The target was an archaeal peptidyl-tRNA hydrolase.

Target sequence: MNSADDEIKFVVVVRKDLGMGVGKIAGQVGHACSTVVWENPDRVANWFKYGNQKKAILKVQSESELIEIIKKAQAYGIITTIIRDAGKTQIEPNTMTCCGFGPDYSTKLDRLTGHLKLL

Starting minibinder: DDDDDDDDDEDLDEVISFLADMALYLAYYLGFTSEELAEIFDAVADADDDDVVPTFFEAFYRIVRRRRQ

A model of the two together, with the target as the first chain:
């Protein structure tokens, strides 16, 4: 049921293995959220109109786990918004820290991320 | 303050969720530029845990004052 009753949501998956503090996580998630608006204004407009701005923030424990989800999302035609750290402190420059998925139908996103835990 | 990877830390998740909502709102409804949002969320990223929300608002109001001038 991908049209009439399926919710639209945006999912951000965060690398918990990096040991980022609250502020760093909030910053990276903030970049994912602002970037998806800039890059996909029509998709976001639809989400805001019909999806009540629903979002979920989930975690993985490795880069390879995140990359596998990204590859699957791209194969399904799901928008991916990859966020890499600018390299200020704590972690190597250009480190993938999180990725946004969607906005898209919840049933479609759950195939990718439904097994992950909330952050 | 259970520090296991269990999700019982509701306050932490709520702060991150709130700031995600703010990023969406500022970008979509208020038309903040990529530079303005980067200023806010880079400041947030550098904040100590207790200062995350105050840092967001300080950066937000700085931009609002700048836009009004």
């Amino acid at each position: 049921m991908n049209s009439a009753d399926d919710e639209i949501k945006f999912v951000v998956v965060v690398r918990k293995d990096l040991g980022m503090g609250v502020g760093k996580i909030a910053g990276q998630v903030g970049h994912a959220c602002s970037t998806v608006v800039w890059e996909n204004p029509d998709r976001v407009a639809n989400w805001f109109k019909y999806g009540n701005q629903k979002k979920a923030i989930l975690k993985v424990q490795s880069e390879s786990e995140l990359i596998e989800i990204i590859k699957k999302a791209q194969a399904y035609g799901i928008i991916t918004t990859i966020i890499r750290d600018a390299g200020k402190t704590q972690i190597e420059p250009n480190t993938m820290t999180c990725c946004g998925f969607g906005p898209d139908y919840s049933t479609k996103l759950d195939r990718l991320t439904g097994h992950l835990k909330l952050l | 303050d259970d520090d296991d990877d269990d999700d019982d830390d509701e306050d932490l998740d709520e702060v991150i969720s709130f700031l995600a909502d703010m990023a969406l709102y500022l970008a979509y409804y208020l038309g903040f530029t990529s530079e303005e949002l980067a200023e806010i969320f880079d400041a947030v990223a550098d904040a100590d845990d207790d200062d995350v929300v105050p840092t967001f608002f300080e950066a937000f109001y700085r931009i609002v004052r700048r836009r009004r001038q």

All structures and binding effects described here were predicted by computation, and none was measured experimentally.

The first candidate carried D7E+D49H. In the starting binder, Asp7 had no stable target contact and Asp49 lay against target Val22. The ranking was essentially unchanged, so the starting design was kept. Glu7 made no stable contact either, and His49 still met Val22, suggesting that this contact did not need a negative charge.

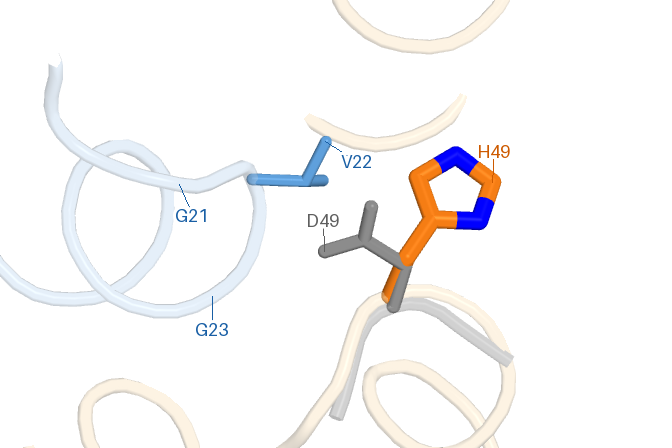
D49H beside target Gly21, Val22 and Gly23, with the old side chain gray, the new one orange and target residues blue. Each close-up shows one of several predicted models, with close polar atoms joined by dashes; the description keeps to bonds found in a majority of the models.

Y28I+L37F changed binder Tyr28, which covered target Val37, Val44, Ala45 and Phe48, and binder Leu37, which touched target Ser34 and Trp38. The predicted effect was neutral. Ile28 lost only Ala45 and Phe37 kept the leucine's partners, so other hydrophobic side chains appeared adequate.

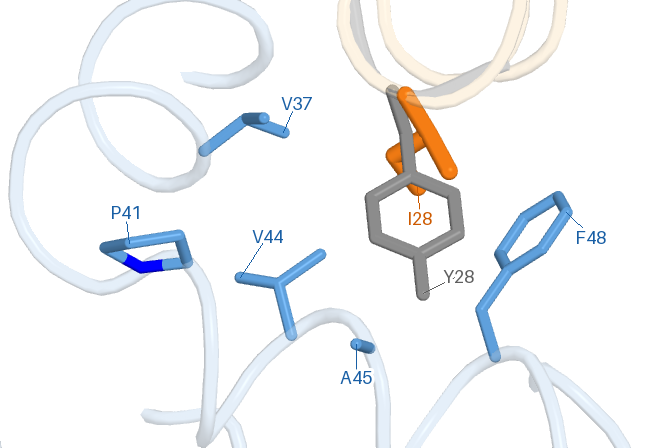
Y28I with target Val37, Val44, Ala45 and Phe48.

A20V+D42F replaced binder Ala20, which rested on target Lys55, and Asp42, which hydrogen-bonded to target His31. This candidate ranked far worse. Val20 added target Val29, while Phe42 met target His31 and Lys88 without the hydrogen bond. Binder Ser17 also lost its backbone hydrogen bond to Lys55. The branched valine may have displaced the first helix, although the substitutions were not tested separately.

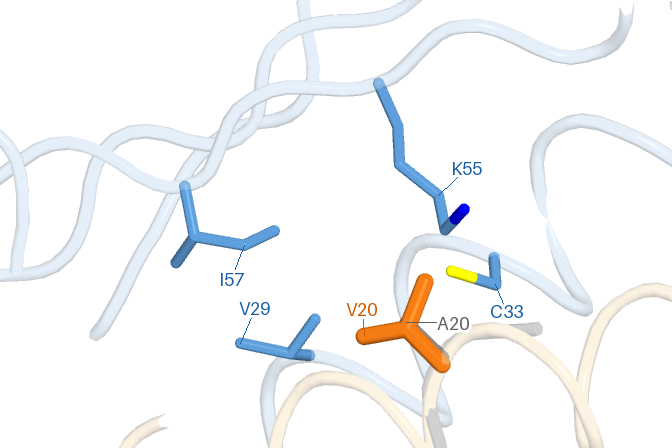
A20V with target Val29, Cys33, Lys55 and Ile57.

In A27P+S34V, the original binder Ala27 touched target Ser34 and Val37, and the binder's own Ser34 touched target Trp38. No clear change in binding was predicted. Pro27 retained only Val37 and Val34 stayed on Trp38, suggesting tolerance of compact replacements.

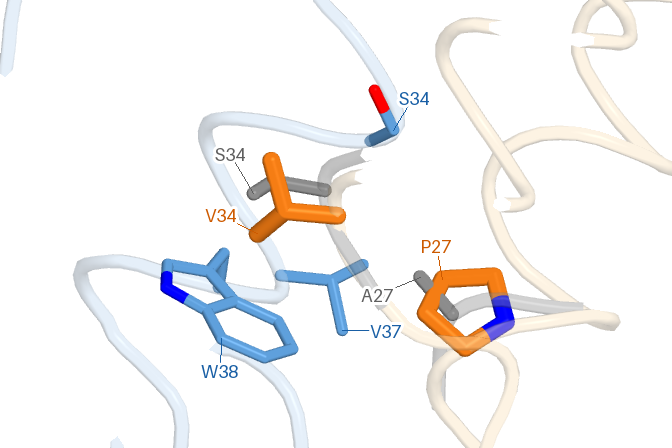
A27P+S34V with target Ser34, Val37 and Trp38.

I16M+F41I altered binder Ile16, seated on target Val22, Ile25, Ala26 and Val29, and Phe41, which lay over target Gly27 and Gly30. The result was expected to be a weaker binder. Met16 lost Val29, Ile41 traded Gly30 for target His31, and binder Ser17 no longer hydrogen-bonded to target Lys55. Hydrophobicity was conserved, so side-chain shape probably mattered.

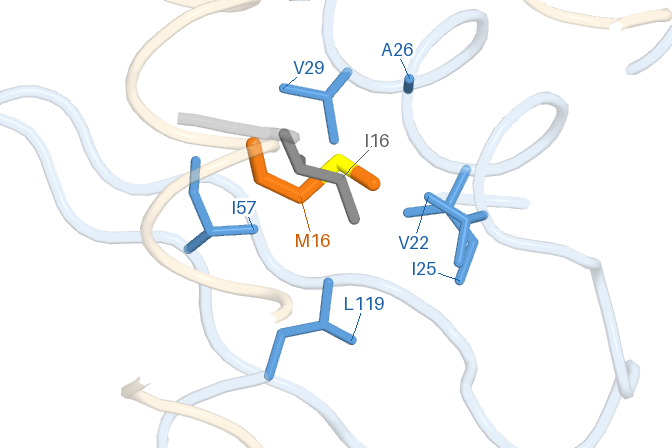
I16M with target Val22, Ile25, Ala26 and Val29.

L12Y+A45V+D46N involved binder Leu12 on target Val22, Ala45 on target Lys24, and Asp46, which grazed target Lys88. It ranked level with the starting design. Tyr12 and Asn46 kept the same partners, while Val45 shifted to target Gly27, an apparently even exchange.

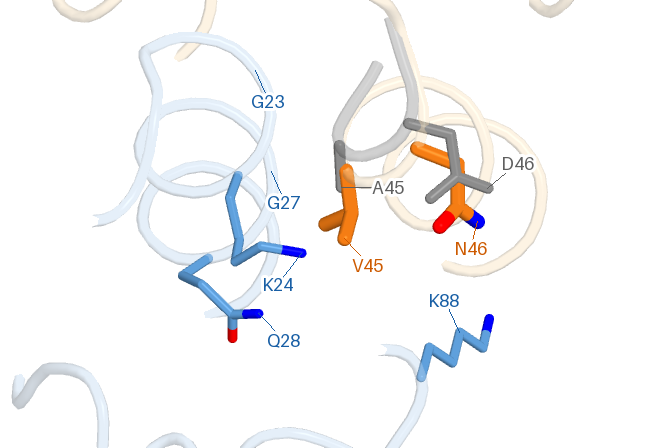
A45V+D46N with target Lys24, Gly27 and Lys88.

A20G+S34Q removed the binder's Ala20 methyl group beside target Lys55 and lengthened binder Ser34 beside target Trp38. The candidate ranked better and became the best design so far, with both substitutions carried forward. Gly20 only brushed target Val29, Cys33 and Lys55, Gln34 stayed on Trp38, and binder Leu24 gained contact with Lys55. Together with the valine result, this suggested little room at position 20, though Gln34 may have contributed.

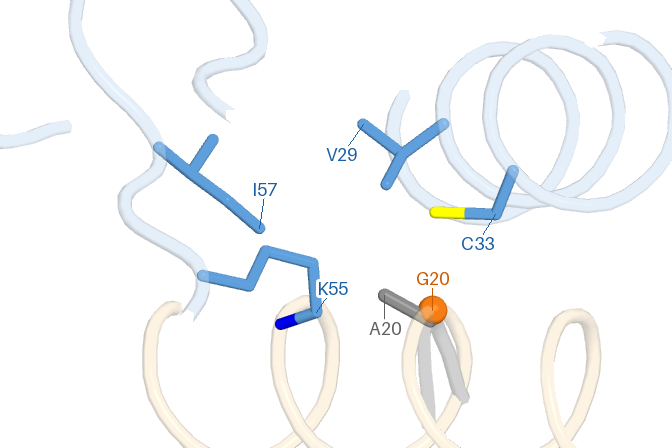
A20G with target Val29, Cys33, Lys55 and Ile57.

On this background, A27V+F41R+D46E changed binder Ala27 (on target Ser34 and Val37), Phe41 (on target Gly27 and Gly30) and Asp46 (now grazing target Thr89). The ranking hardly moved. Val27 added target Trp38, Arg41 lay along target Gly27 and His31, and Glu46 remained peripheral. Arginine's long aliphatic stem may have partly replaced the ring.

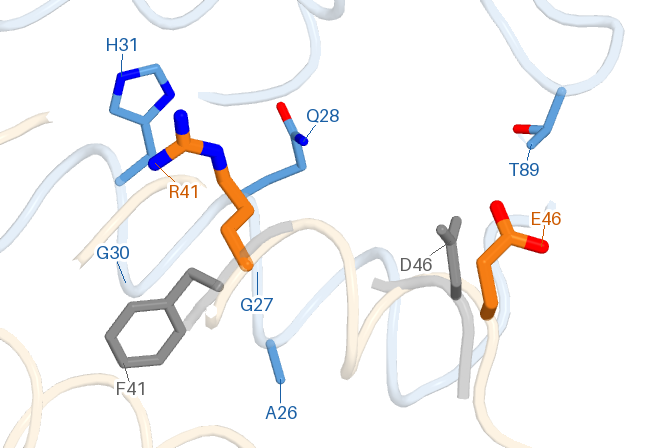
F41R+D46E with target Gly27, Gly30, His31 and Thr89.

L24V+Q34D shortened binder Leu24, which contacted target Cys33, Trp47 and Lys55, and Gln34, which lay on target Trp38. The predicted effect was negative. Val24 kept Cys33 and Trp47 and gained target Val37 and Phe48, but lost Lys55; Asp34 added a hydrogen bond to Trp38. These contacts did not readily explain the decline, which might reflect valine's shorter reach or the cost of partly burying a charge.

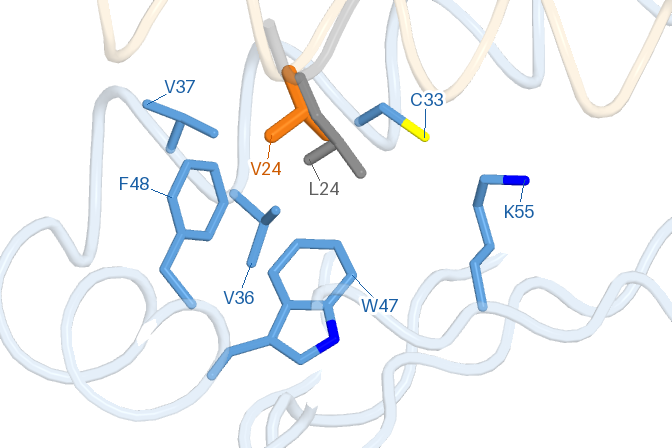
L24V with target Cys33, Val37, Trp47, Phe48 and Lys55.

A27R+L37A+D49Y replaced binder Ala27 on target Ser34 and Val37, Leu37 on target Ser34, and Asp49 on target Val22. A much weaker binder was expected. Arg27 hydrogen-bonded to the Val37 backbone and, like Ala37, touched target Trp38, while Tyr49 had no stable partner. Binder Ser17 lost its hydrogen bonding to target Lys55, possibly because the bulky arginine shifted the first helix.

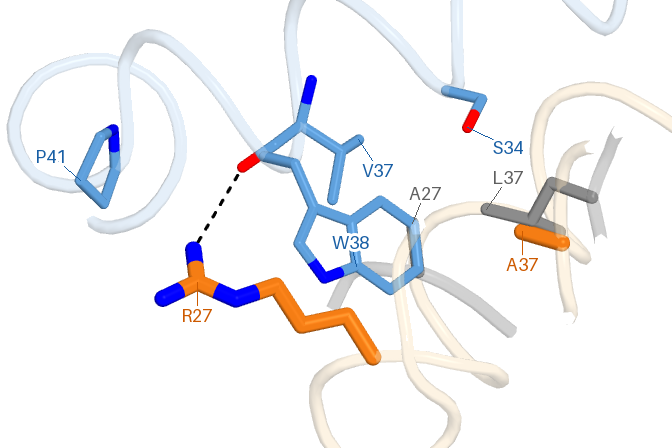
A27R+L37A with target Ser34, Val37, Trp38 and Pro41.

D13I+Y28M changed binder Asp13, which scarcely reached target Leu119, and Tyr28 on target Val37, Val44, Ala45 and Phe48. It ranked alongside the best design so far. Met28 preserved the tyrosine's contacts. Ile13 settled on Leu119 as binder Ile16 left it, perhaps yielding no net gain.

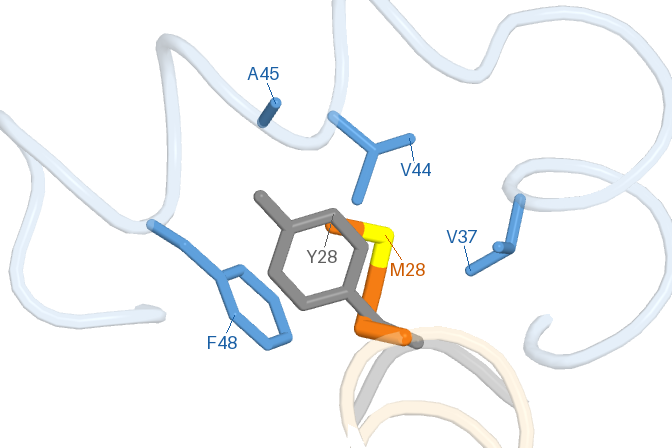
Y28M with target Val37, Val44, Ala45 and Phe48.

L12Q+A27L altered binder Leu12, next to target Val22, and Ala27, next to target Ser34 and Val37. This pair ranked worse. Both new residues kept those partners, but binder Ala23 lost target Gly30 and binder Val44 lost target Ala26. The larger Leu27 may have held the neighboring surfaces apart.

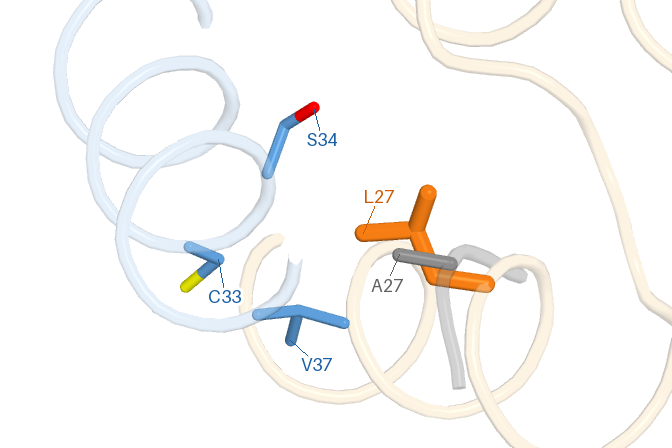
A27L with target Cys33, Ser34 and Val37.

D2E+F41H changed binder Asp2, a loop residue with no lasting target contact, and Phe41, over target Gly27 and Gly30. The candidate was expected to bind about as well as the best design so far. Glu2 found no stable partner. His41 still covered both glycines, reached target His31, and hydrogen-bonded to the Gly30 backbone and to target Ser34. The new bonds may only have repaid the cost of removing water from a more polar ring.

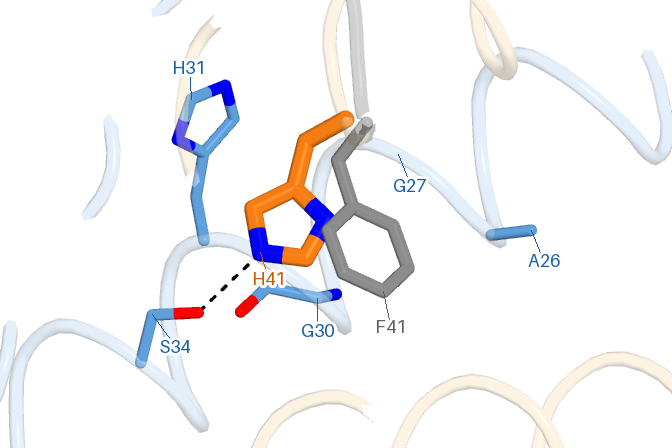
F41H with target Gly27, Gly30, His31 and Ser34.

D6E+D21Q+A27M replaced binder Asp6, which lacked a stable contact, Asp21, which formed a salt bridge with target Lys55, and Ala27 on target Ser34 and Val37. Binding was predicted to weaken. Glu6 remained unengaged, Gln21 hydrogen-bonded to target Gln53 and Lys55, and Met27 extended to target Trp38. Binder Ala23 again lost target Gly30. Loss of the charge pair and crowding at position 27 were both plausible causes.

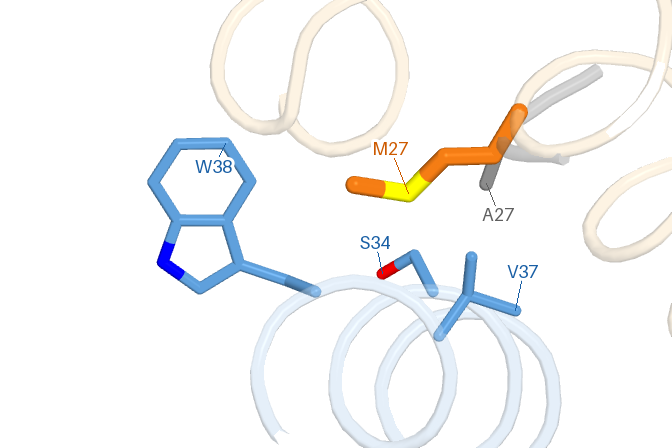
A27M with target Ser34, Val37 and Trp38.

Y28A+F41S+D42S involved binder Tyr28 on target Val37, Val44, Ala45 and Phe48, Phe41 on target Gly27 and Gly30, and Asp42, hydrogen-bonded to target His31. It ranked worse than the best design so far. Ala28 reached only Val37 and Phe48, Ser41 touched Gly27 and His31, and Ser42 merely skimmed target Lys88. Replacing both aromatic rings with small side chains probably left less nonpolar surface buried.

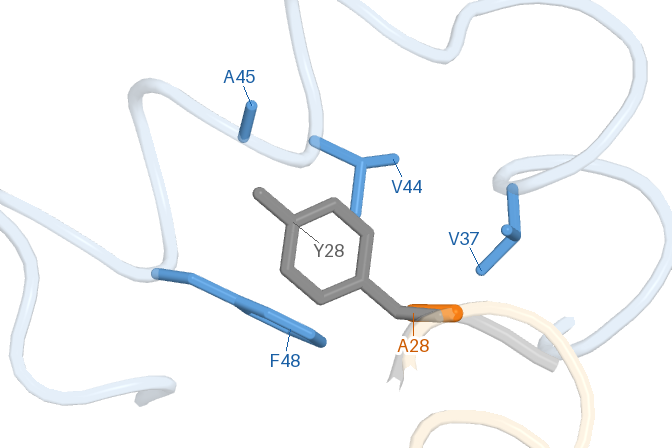
Y28A with target Val37, Val44, Ala45 and Phe48.

A23G+F41M+D42N altered binder Ala23 on target Gly30, Phe41 on target Gly27 and Gly30, and Asp42, the hydrogen-bond partner of target His31. The predicted effect was negligible. Gly23 lightly touched target Gly30, Cys33 and Ser34, Met41 spanned Gly27, Gly30 and His31, and Asn42 only grazed His31. Methionine seemed long enough to stand in for the ring, and the His31 hydrogen bond appeared dispensable here.

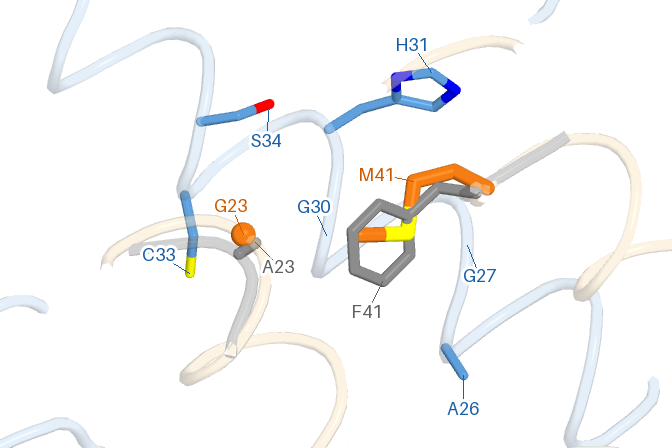
A23G+F41M with target Gly27, Gly30, His31, Cys33 and Ser34.

L12E+D13L+V15L changed binder Leu12 on target Val22, Asp13 at the edge of target Leu119, and Val15, which had no stable contact. This candidate was expected to be a stronger binder, and all three substitutions were kept. Glu12 stayed on Val22, Leu15 brushed it, and Leu13 lay against target Ile57, Leu118 and Leu119, while binder Ile16 left Leu119. Leu13 covered more of this nonpolar patch than Ile13 had, a plausible source of the gain, although its effect was not isolated.

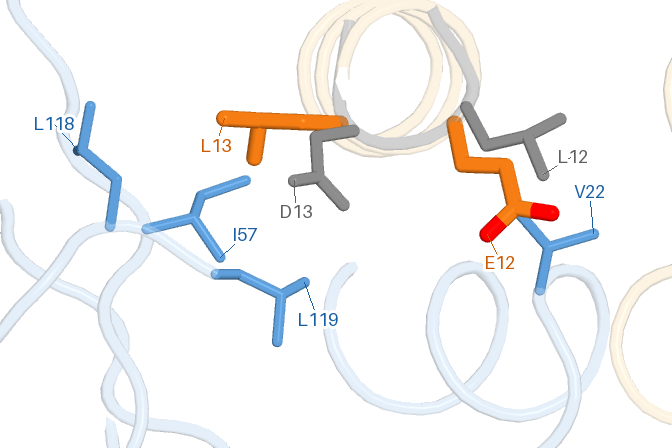
L12E+D13L with target Val22, Ile57, Leu118 and Leu119.

That candidate was the best design overall. It carried L12E+D13L+V15L+A20G+S34Q, ranked better than the starting binder, and had a confidently predicted interface.

Final sequence: DDDDDDDDDEDELELISFLGDMALYLAYYLGFTQEELAEIFDAVADADDDDVVPTFFEAFYRIVRRRRQ

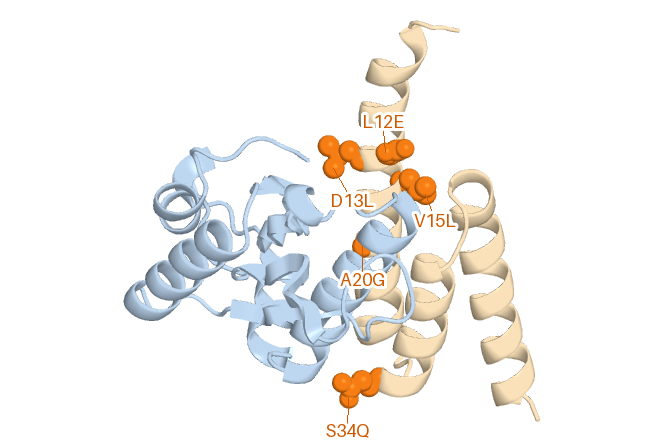
The final complex, with the target pale blue, the binder pale orange and the side chains that differ from the start as orange spheres.

Taken together, the predictions favored a hydrophobic face on the binder's first helix: Leu13 against target Ile57, Leu118 and Leu119, Ile16 against target Val22, Ile25, Ala26 and Val29, and Leu24 against target Cys33 and Trp47. Binder position 28 suited a sizable side chain, whether tyrosine, isoleucine or methionine, over target Val37, Val44 and Phe48. Binder Ser17 and Asp21 supplied polar contacts to target Lys55, and every candidate that lost the hydrogen bonding or the salt bridge ranked worse. Small residues were favored where the helices appeared to meet closely, with glycine or alanine at binder positions 20 and 23 and nothing larger than valine at 27. On the second helix, position 41 accepted a ring or a long side chain over target Gly27, and the best design placed an uncharged Gln34 on target Trp38.

Because substitutions were always combined, these preferences remained inferences. Within that limit, the predictions argued against valine at binder positions 20 and 24, methionine at 16, leucine, methionine or arginine at 27, alanine at 28, aspartate at 34, serine or isoleucine at 41, and disruption of the polar contacts to target Lys55.